Mutations in an antibody Fv against a bacterial ABM domain-containing protein

Target, an ABM domain-containing protein from Bacteria: MSIGRVTVLEFQSPEDVDAAEAYYEKIRDQAFPTLELVLNIRTGPTSLMSIATYPSYDAAARNLPARQVFQKEVRARVTDTFYHEGDITYFFQNAVPVVEKERQP

Starting Fv, with heavy chain (HC) and light chain (LC) each numbered sequentially: VH: QVQLKQSDAELVKPGASVKISCKASGYKIESAQVHWVKQKPEQGLDWIGYIQAFEDDIKYNEKFKDKVTLTADKSSSTASMHLNSLTSEDSAVYFCKRTVLHEEYWGQGTTLTVSS VL: DILMTQSHKFMSTSVGDRVSITCKASQDILNNLAWYQQKPGRSPKVLIYSATNRATGVPDRFTGSGSGTDFTLTISNVQSEDLTDYFCQQKYSDPRTFGVGTKLELK

All structures and outcomes came from comparing computational predictions, and none was measured.

Mutant 1. With HC Q52H and HC F54W, predicted binding strength was lower than for the reference, the starting Fv. HC Phe54 had packed against target Leu64, Arg67 and Tyr83, whereas Trp kept only Tyr83. HC position 52 barely reached the target as either Gln or His. The larger indole may have fitted poorly where the phenyl ring sat, although the two mutations were not separated. Both were dropped.

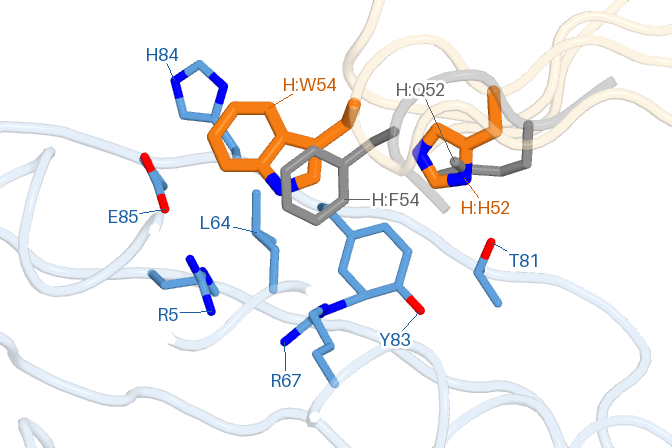
HC F54W and Q52H near target Leu64, Arg67, Thr81 and Tyr83, with old side chains in gray, new ones in orange and target residues in blue. Only one of the repeated predictions is pictured each time, with dashes for its possible hydrogen bonds; a bond that most other predictions lack is treated as absent in the text.

Mutant 2. LC N32H beat the reference on predicted affinity. In CDR-L1, Asn32 had hydrogen-bonded to the backbone of target Gln12. His bonded to the backbones of both Phe11 and Gln12 and rested against Gln12 and Thr46, suggesting that a polar ring could supply hydrogen bonding and packing together. Elsewhere, the hydrogen bonds from HC Thr99 to target Asp80 and HC His102 to target Glu10 disappeared. This mutant became the reference.

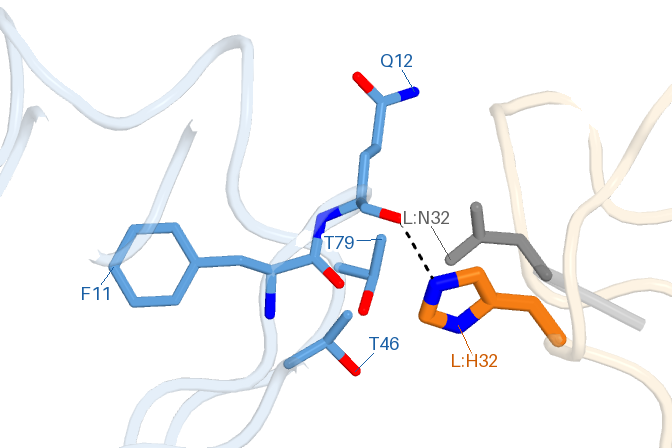
LC N32H with target Phe11, Gln12, Thr46 and Thr79.

Mutant 3. HC Y27D with HC D57N was, as modelled, probably a neutral change. HC Tyr27 had lain against target Phe82 and His84, and Asp replaced that packing with a hydrogen bond to His84. HC Asn57 still packed against target Arg75, with a hydrogen bond in place of the salt bridge. Either the new contacts roughly made up for the old or the mutations offset each other. Neither was kept.

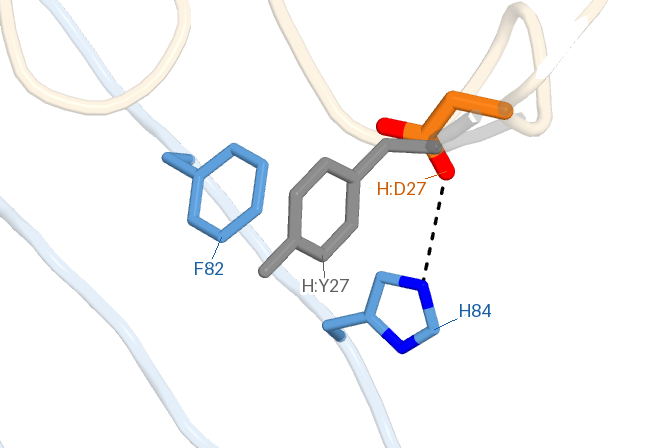
HC Y27D with target Phe82 and His84.

Mutant 4. HC S31D was predicted to preserve the affinity of the reference. Like Ser, Asp touched target Phe82 and made a backbone-to-backbone hydrogen bond with Tyr83. It gave up the side-chain bond to the Tyr83 backbone but bonded to His84 and packed against Tyr83. The exchange appeared to be even, and the reference stood.

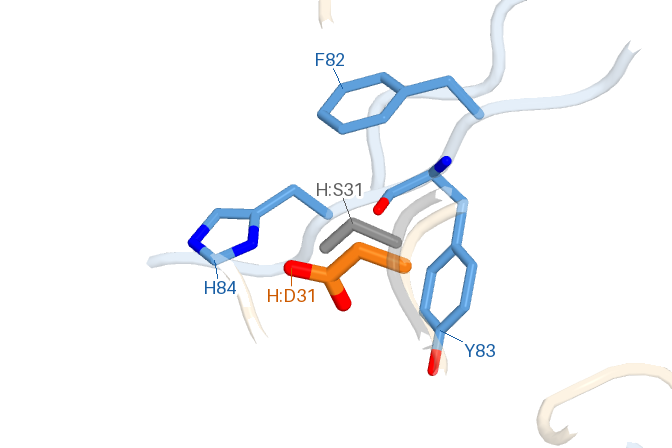
HC S31D beside target Phe82, Tyr83 and His84.

Mutant 5. For HC S31E with HC L101W, computed binding strength was higher than for the reference. HC Glu31 retained the backbone pairing with target Tyr83, lay along Phe82, Tyr83 and His84, and hydrogen-bonded to His84. In CDR-H3, Leu101 had packed only against target Phe82, while Trp covered Val6, Phe82 and His84. The bond from HC Thr99 to target Asp80 also returned. Larger side chains plausibly buried more of these strands, but this comparison could not divide the credit. Both mutations entered the reference.

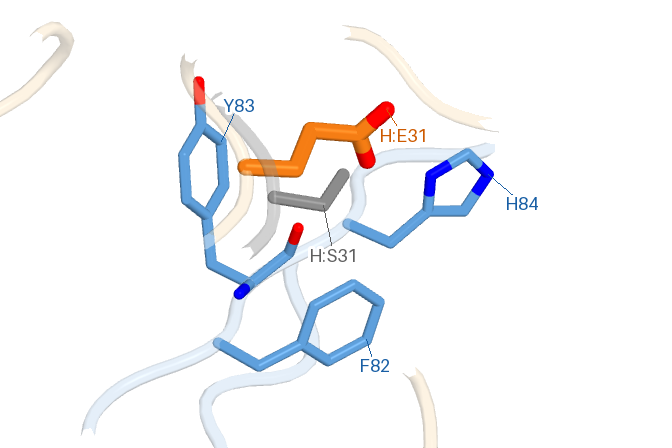
HC S31E beside target Phe82, Tyr83 and His84.

Mutant 6. HC I58K tied with the reference on predicted affinity. Neither Ile nor Lys held a steady contact with the target at this CDR-H2 position, so the added charge presumably had little to act on. Ile was retained.

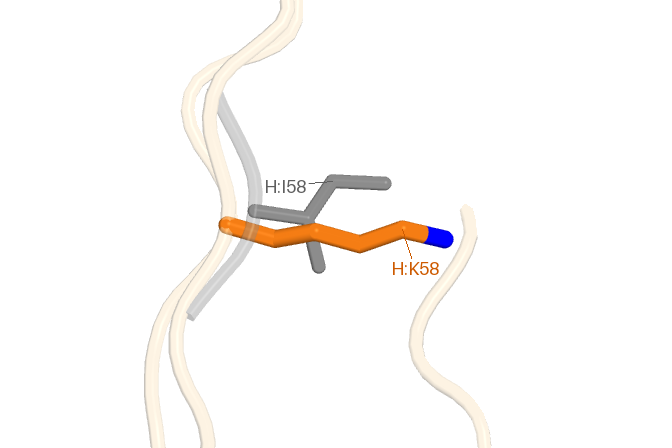
HC I58K, with no target residue near enough to be drawn.

Mutant 7. HC Q33R was modelled as probably a better binder than the reference. HC Gln33 had packed against target Asp80 and paired with the backbone of Thr81. Arg stayed against Asp80 and hydrogen-bonded to the Thr79 backbone instead. Around it, HC Tyr50 gained a hydrogen bond to target Arg75, HC Lys59 packed against the same residue, and LC Arg96 formed a salt bridge with target Asp80, while HC Thr99 lost its bond there. A positive side chain may suit the surroundings of an aspartate, though the gain could also reflect these wider adjustments. The mutation was carried forward.

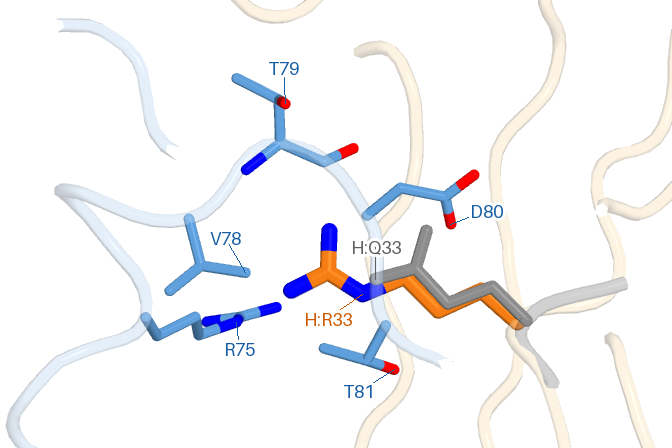
HC Q33R with target Arg75, Val78, Thr79, Asp80 and Thr81.

Mutant 8. HC D57K was predicted to reduce affinity sharply relative to the reference. The salt bridge from HC Asp57 to target Arg75 gave way to like charges at close range. The pose shifted, and the hydrogen bond from HC Tyr50 to target Arg75, the backbone bond from HC Phe54 to target Gln68 and the salt bridge from HC Glu55 to target Arg67 were lost. Since neutral Asn had been tolerated in mutant 3, repulsion seemed a likelier cause than the missing acid alone. The mutation was discarded.

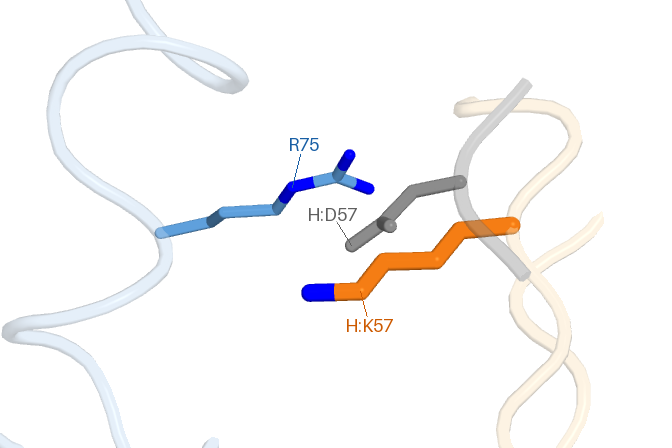
HC D57K next to target Arg75.

Mutant 9. With LC S93T, modelled binding strength was level with the reference. Both Ser and Thr only grazed target Gln12, and the extra methyl group apparently found nothing to bury. Ser stayed.

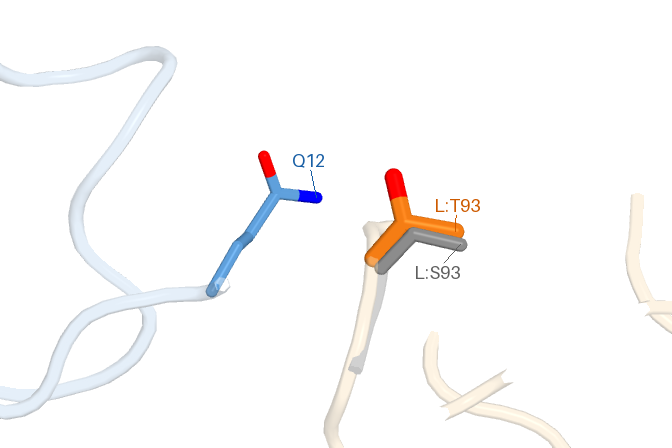
LC S93T near target Gln12.

Mutant 10. HC E31Y lost to the reference on predicted affinity. Tyr kept the backbone pairing with target Tyr83 and packed against Tyr83 and His84, but lacked the Phe82 contact and the His84 hydrogen bond. HC Tyr27, Ala32 and Arg33 picked up contacts along that target strand, while LC His32 left target Thr46. Ser, Asp and Glu had each combined Phe82 packing with a side-chain hydrogen bond, which a bulky ring seemed unable to do here. Glu was retained.

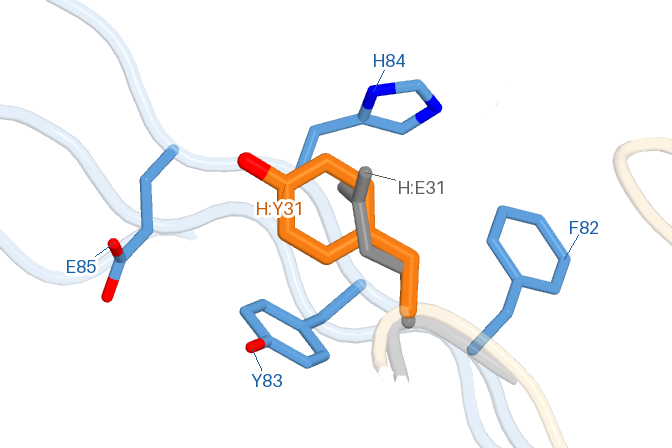
HC E31Y with target Phe82, Tyr83, His84 and Glu85.

Mutant 11. LC Y92I with LC R96T was predicted to be, most likely, a neutral change. LC Ile92 reproduced the backbone hydrogen bond and packing that Tyr had made with target Gln12, so these did not require a ring. LC Thr96 had no lasting target contact, giving up the bond to the Thr79 backbone and the salt bridge with Asp80. Those interactions may have been worth little, or Ile may have compensated for them. The reference was unchanged.

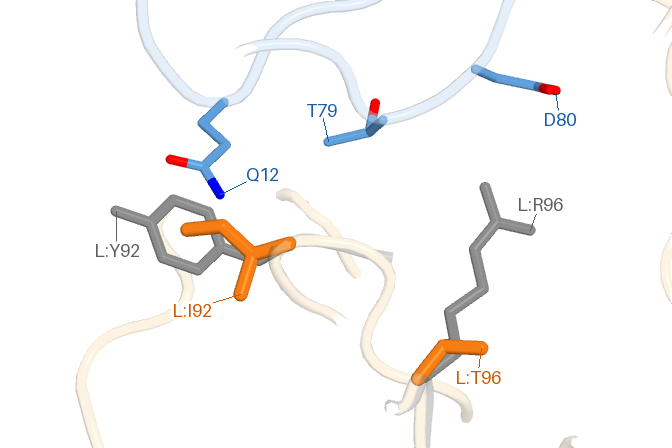
LC Y92I and R96T with target Gln12, Thr79 and Asp80.

Mutant 12. HC Y27F with LC Y92F was expected to reduce affinity greatly compared with the reference. Each mutation removed only a hydroxyl. LC Phe92 kept the contacts with target Gln12, but HC Phe27 came away from target His84. HC Glu31 stopped packing against target Tyr83, HC Tyr50 lost its bond to target Arg75, and HC Trp101 moved from target Val6 to Val8 and Met49. The heavy-chain rearrangement may have been responsible, but it could not be assigned to either mutation, and both positions had tolerated larger changes in mutants 3 and 11. Both tyrosines stayed.

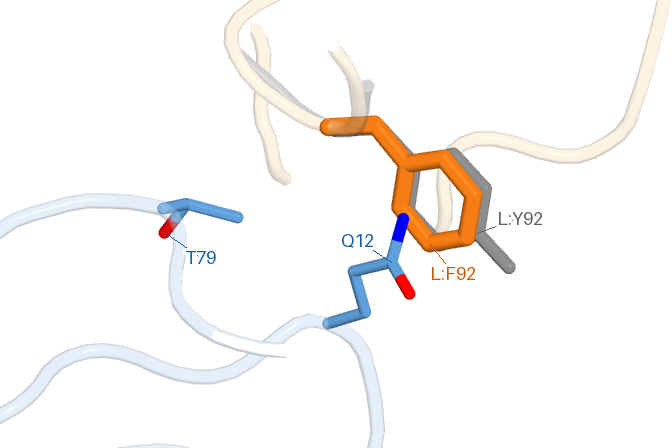
LC Y92F with target Gln12 and Thr79.

Mutant 13. For HC V100I, predicted binding strength matched the reference. Val and Ile, both branched and hydrophobic, each rested against target Phe82, and the extra carbon reached no new partner. The mutation was not adopted.

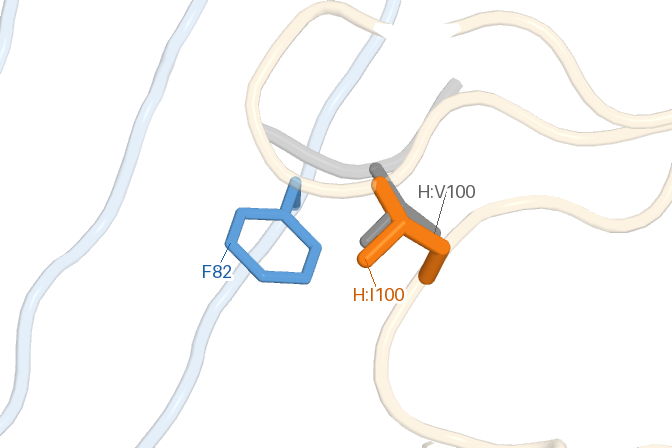
HC V100I beside target Phe82.

Mutant 14. HC T99S fell far behind the reference on computed affinity. HC Thr99 had only brushed target Asp80, Thr81 and Phe82, and Ser brushed Asp80 alone, so direct contacts did not explain the size of the loss. However, HC Trp101 exchanged target Val6 and Phe82 for Val8 and Met49, and HC Tyr27 left target His84, much as in mutant 12. The branched Thr may have supported the CDR-H3 shape that positioned the indole. It was retained.

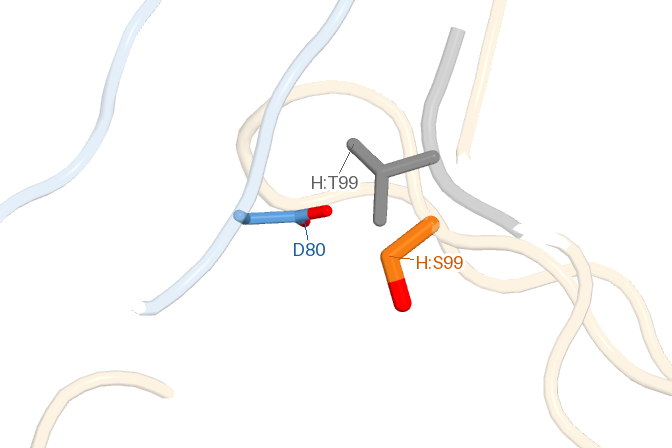
HC T99S near target Asp80.

Mutant 15. LC L30Y was modelled as probably neutral for binding. Leu had touched target Ser13, whereas the larger Tyr reached Pro14, Pro45 and Thr46. Meanwhile HC Arg33 lost its bond to the target Thr79 backbone and LC Arg96 its salt bridge with target Asp80, which may have cancelled any benefit of the broader packing. The reference kept Leu.

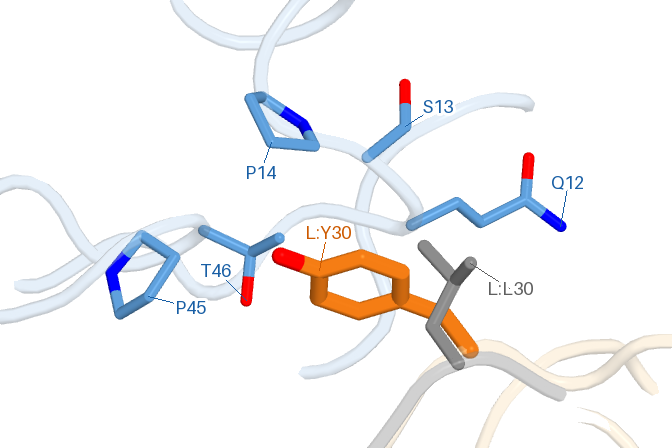
LC L30Y with target Gln12, Ser13, Pro14, Pro45 and Thr46.

Mutant 16. HC W101L, a return to the starting residue, was predicted to reduce affinity relative to the reference. Leu touched only target Val8, where Trp had spanned Val6, Phe82 and His84. The bond from HC Tyr50 to target Arg75 and the salt bridge from LC Arg96 to target Asp80 also went. This reversion isolated one half of mutant 5 and indicated that Trp contributed in its own right, probably through its broad, flat surface. Trp was kept.

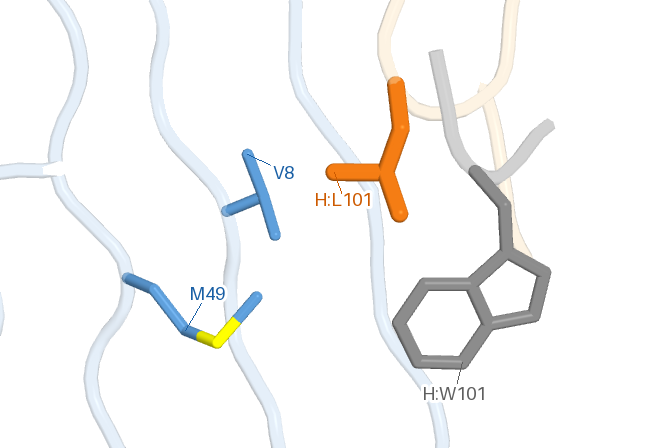
HC W101L with target Val8 and Met49, the old binder overlaid on the new pose.

Mutant 17. With HC D56R, expected binding strength was about that of the reference. Asp had scarcely reached target Gln68, and Arg packed against it without evident benefit. The charge reversal was probably tolerated because this position faced a neutral glutamine, whereas neighbouring HC position 57 faced an arginine. The mutation was not kept.

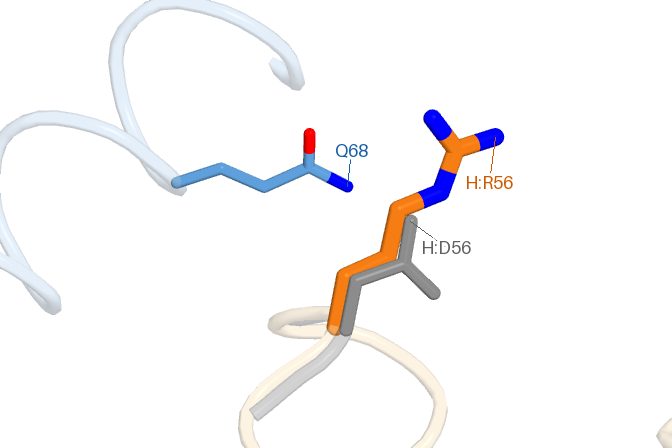
HC D56R next to target Gln68.

The best design overall was mutant 7, which carried HC S31E, Q33R and L101W together with LC N32H. It was predicted to bind far better than the starting Fv, and its interface was modelled with confidence.

Final Fv: VH: QVQLKQSDAELVKPGASVKISCKASGYKIEEARVHWVKQKPEQGLDWIGYIQAFEDDIKYNEKFKDKVTLTADKSSSTASMHLNSLTSEDSAVYFCKRTVWHEEYWGQGTTLTVSS VL: DILMTQSHKFMSTSVGDRVSITCKASQDILNHLAWYQQKPGRSPKVLIYSATNRATGVPDRFTGSGSGTDFTLTISNVQSEDLTDYFCQQKYSDPRTFGVGTKLELK

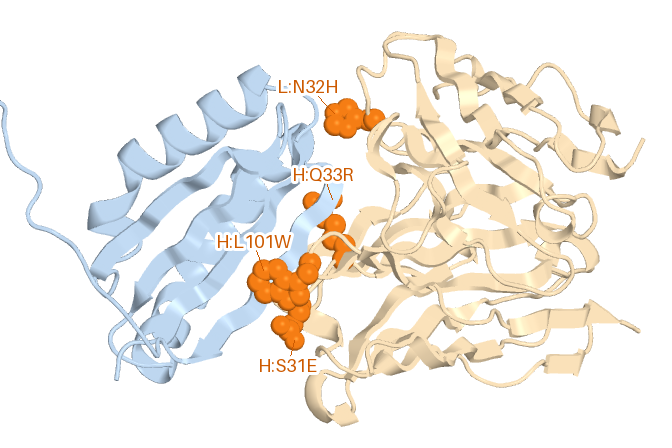
The whole final complex, with the target in pale blue, the binder in pale orange and side chains that differ from the start as orange spheres.

The predictions favored a binder that covered the target strand from Thr79 to His84. That meant a broad aromatic Trp at HC 101 over target Val6, Phe82 and His84, Val or Ile at HC 100 against Phe82, and Arg at HC 33 beside Thr79 and Asp80. At HC 31, whose backbone paired with target Tyr83, they preferred hydrogen-bonding Glu to Tyr, although an advantage of Glu over Ser was never isolated.

On the target helix, the favored design placed Phe at HC 54 against Leu64 and Arg67, acids at HC 55 and 57 opposite Arg67 and Arg75, and a Tyr hydrogen bond from HC 50 to Arg75. At the target loop around Gln12, the predictions preferred His to Asn at LC 32, while LC 92 supplied a backbone hydrogen bond with every side chain tried.

The changes to avoid were a positive charge at HC 57, Ser in place of Thr at HC 99, and the paired Tyr-to-Phe swaps at HC 27 and LC 92, all with large predicted losses. Leu at HC 101, Tyr at HC 31 and the HC His52 and Trp54 pair were also disfavored. HC 56, HC 58, LC 30 and LC 93 accepted the substitutions tried with little predicted effect.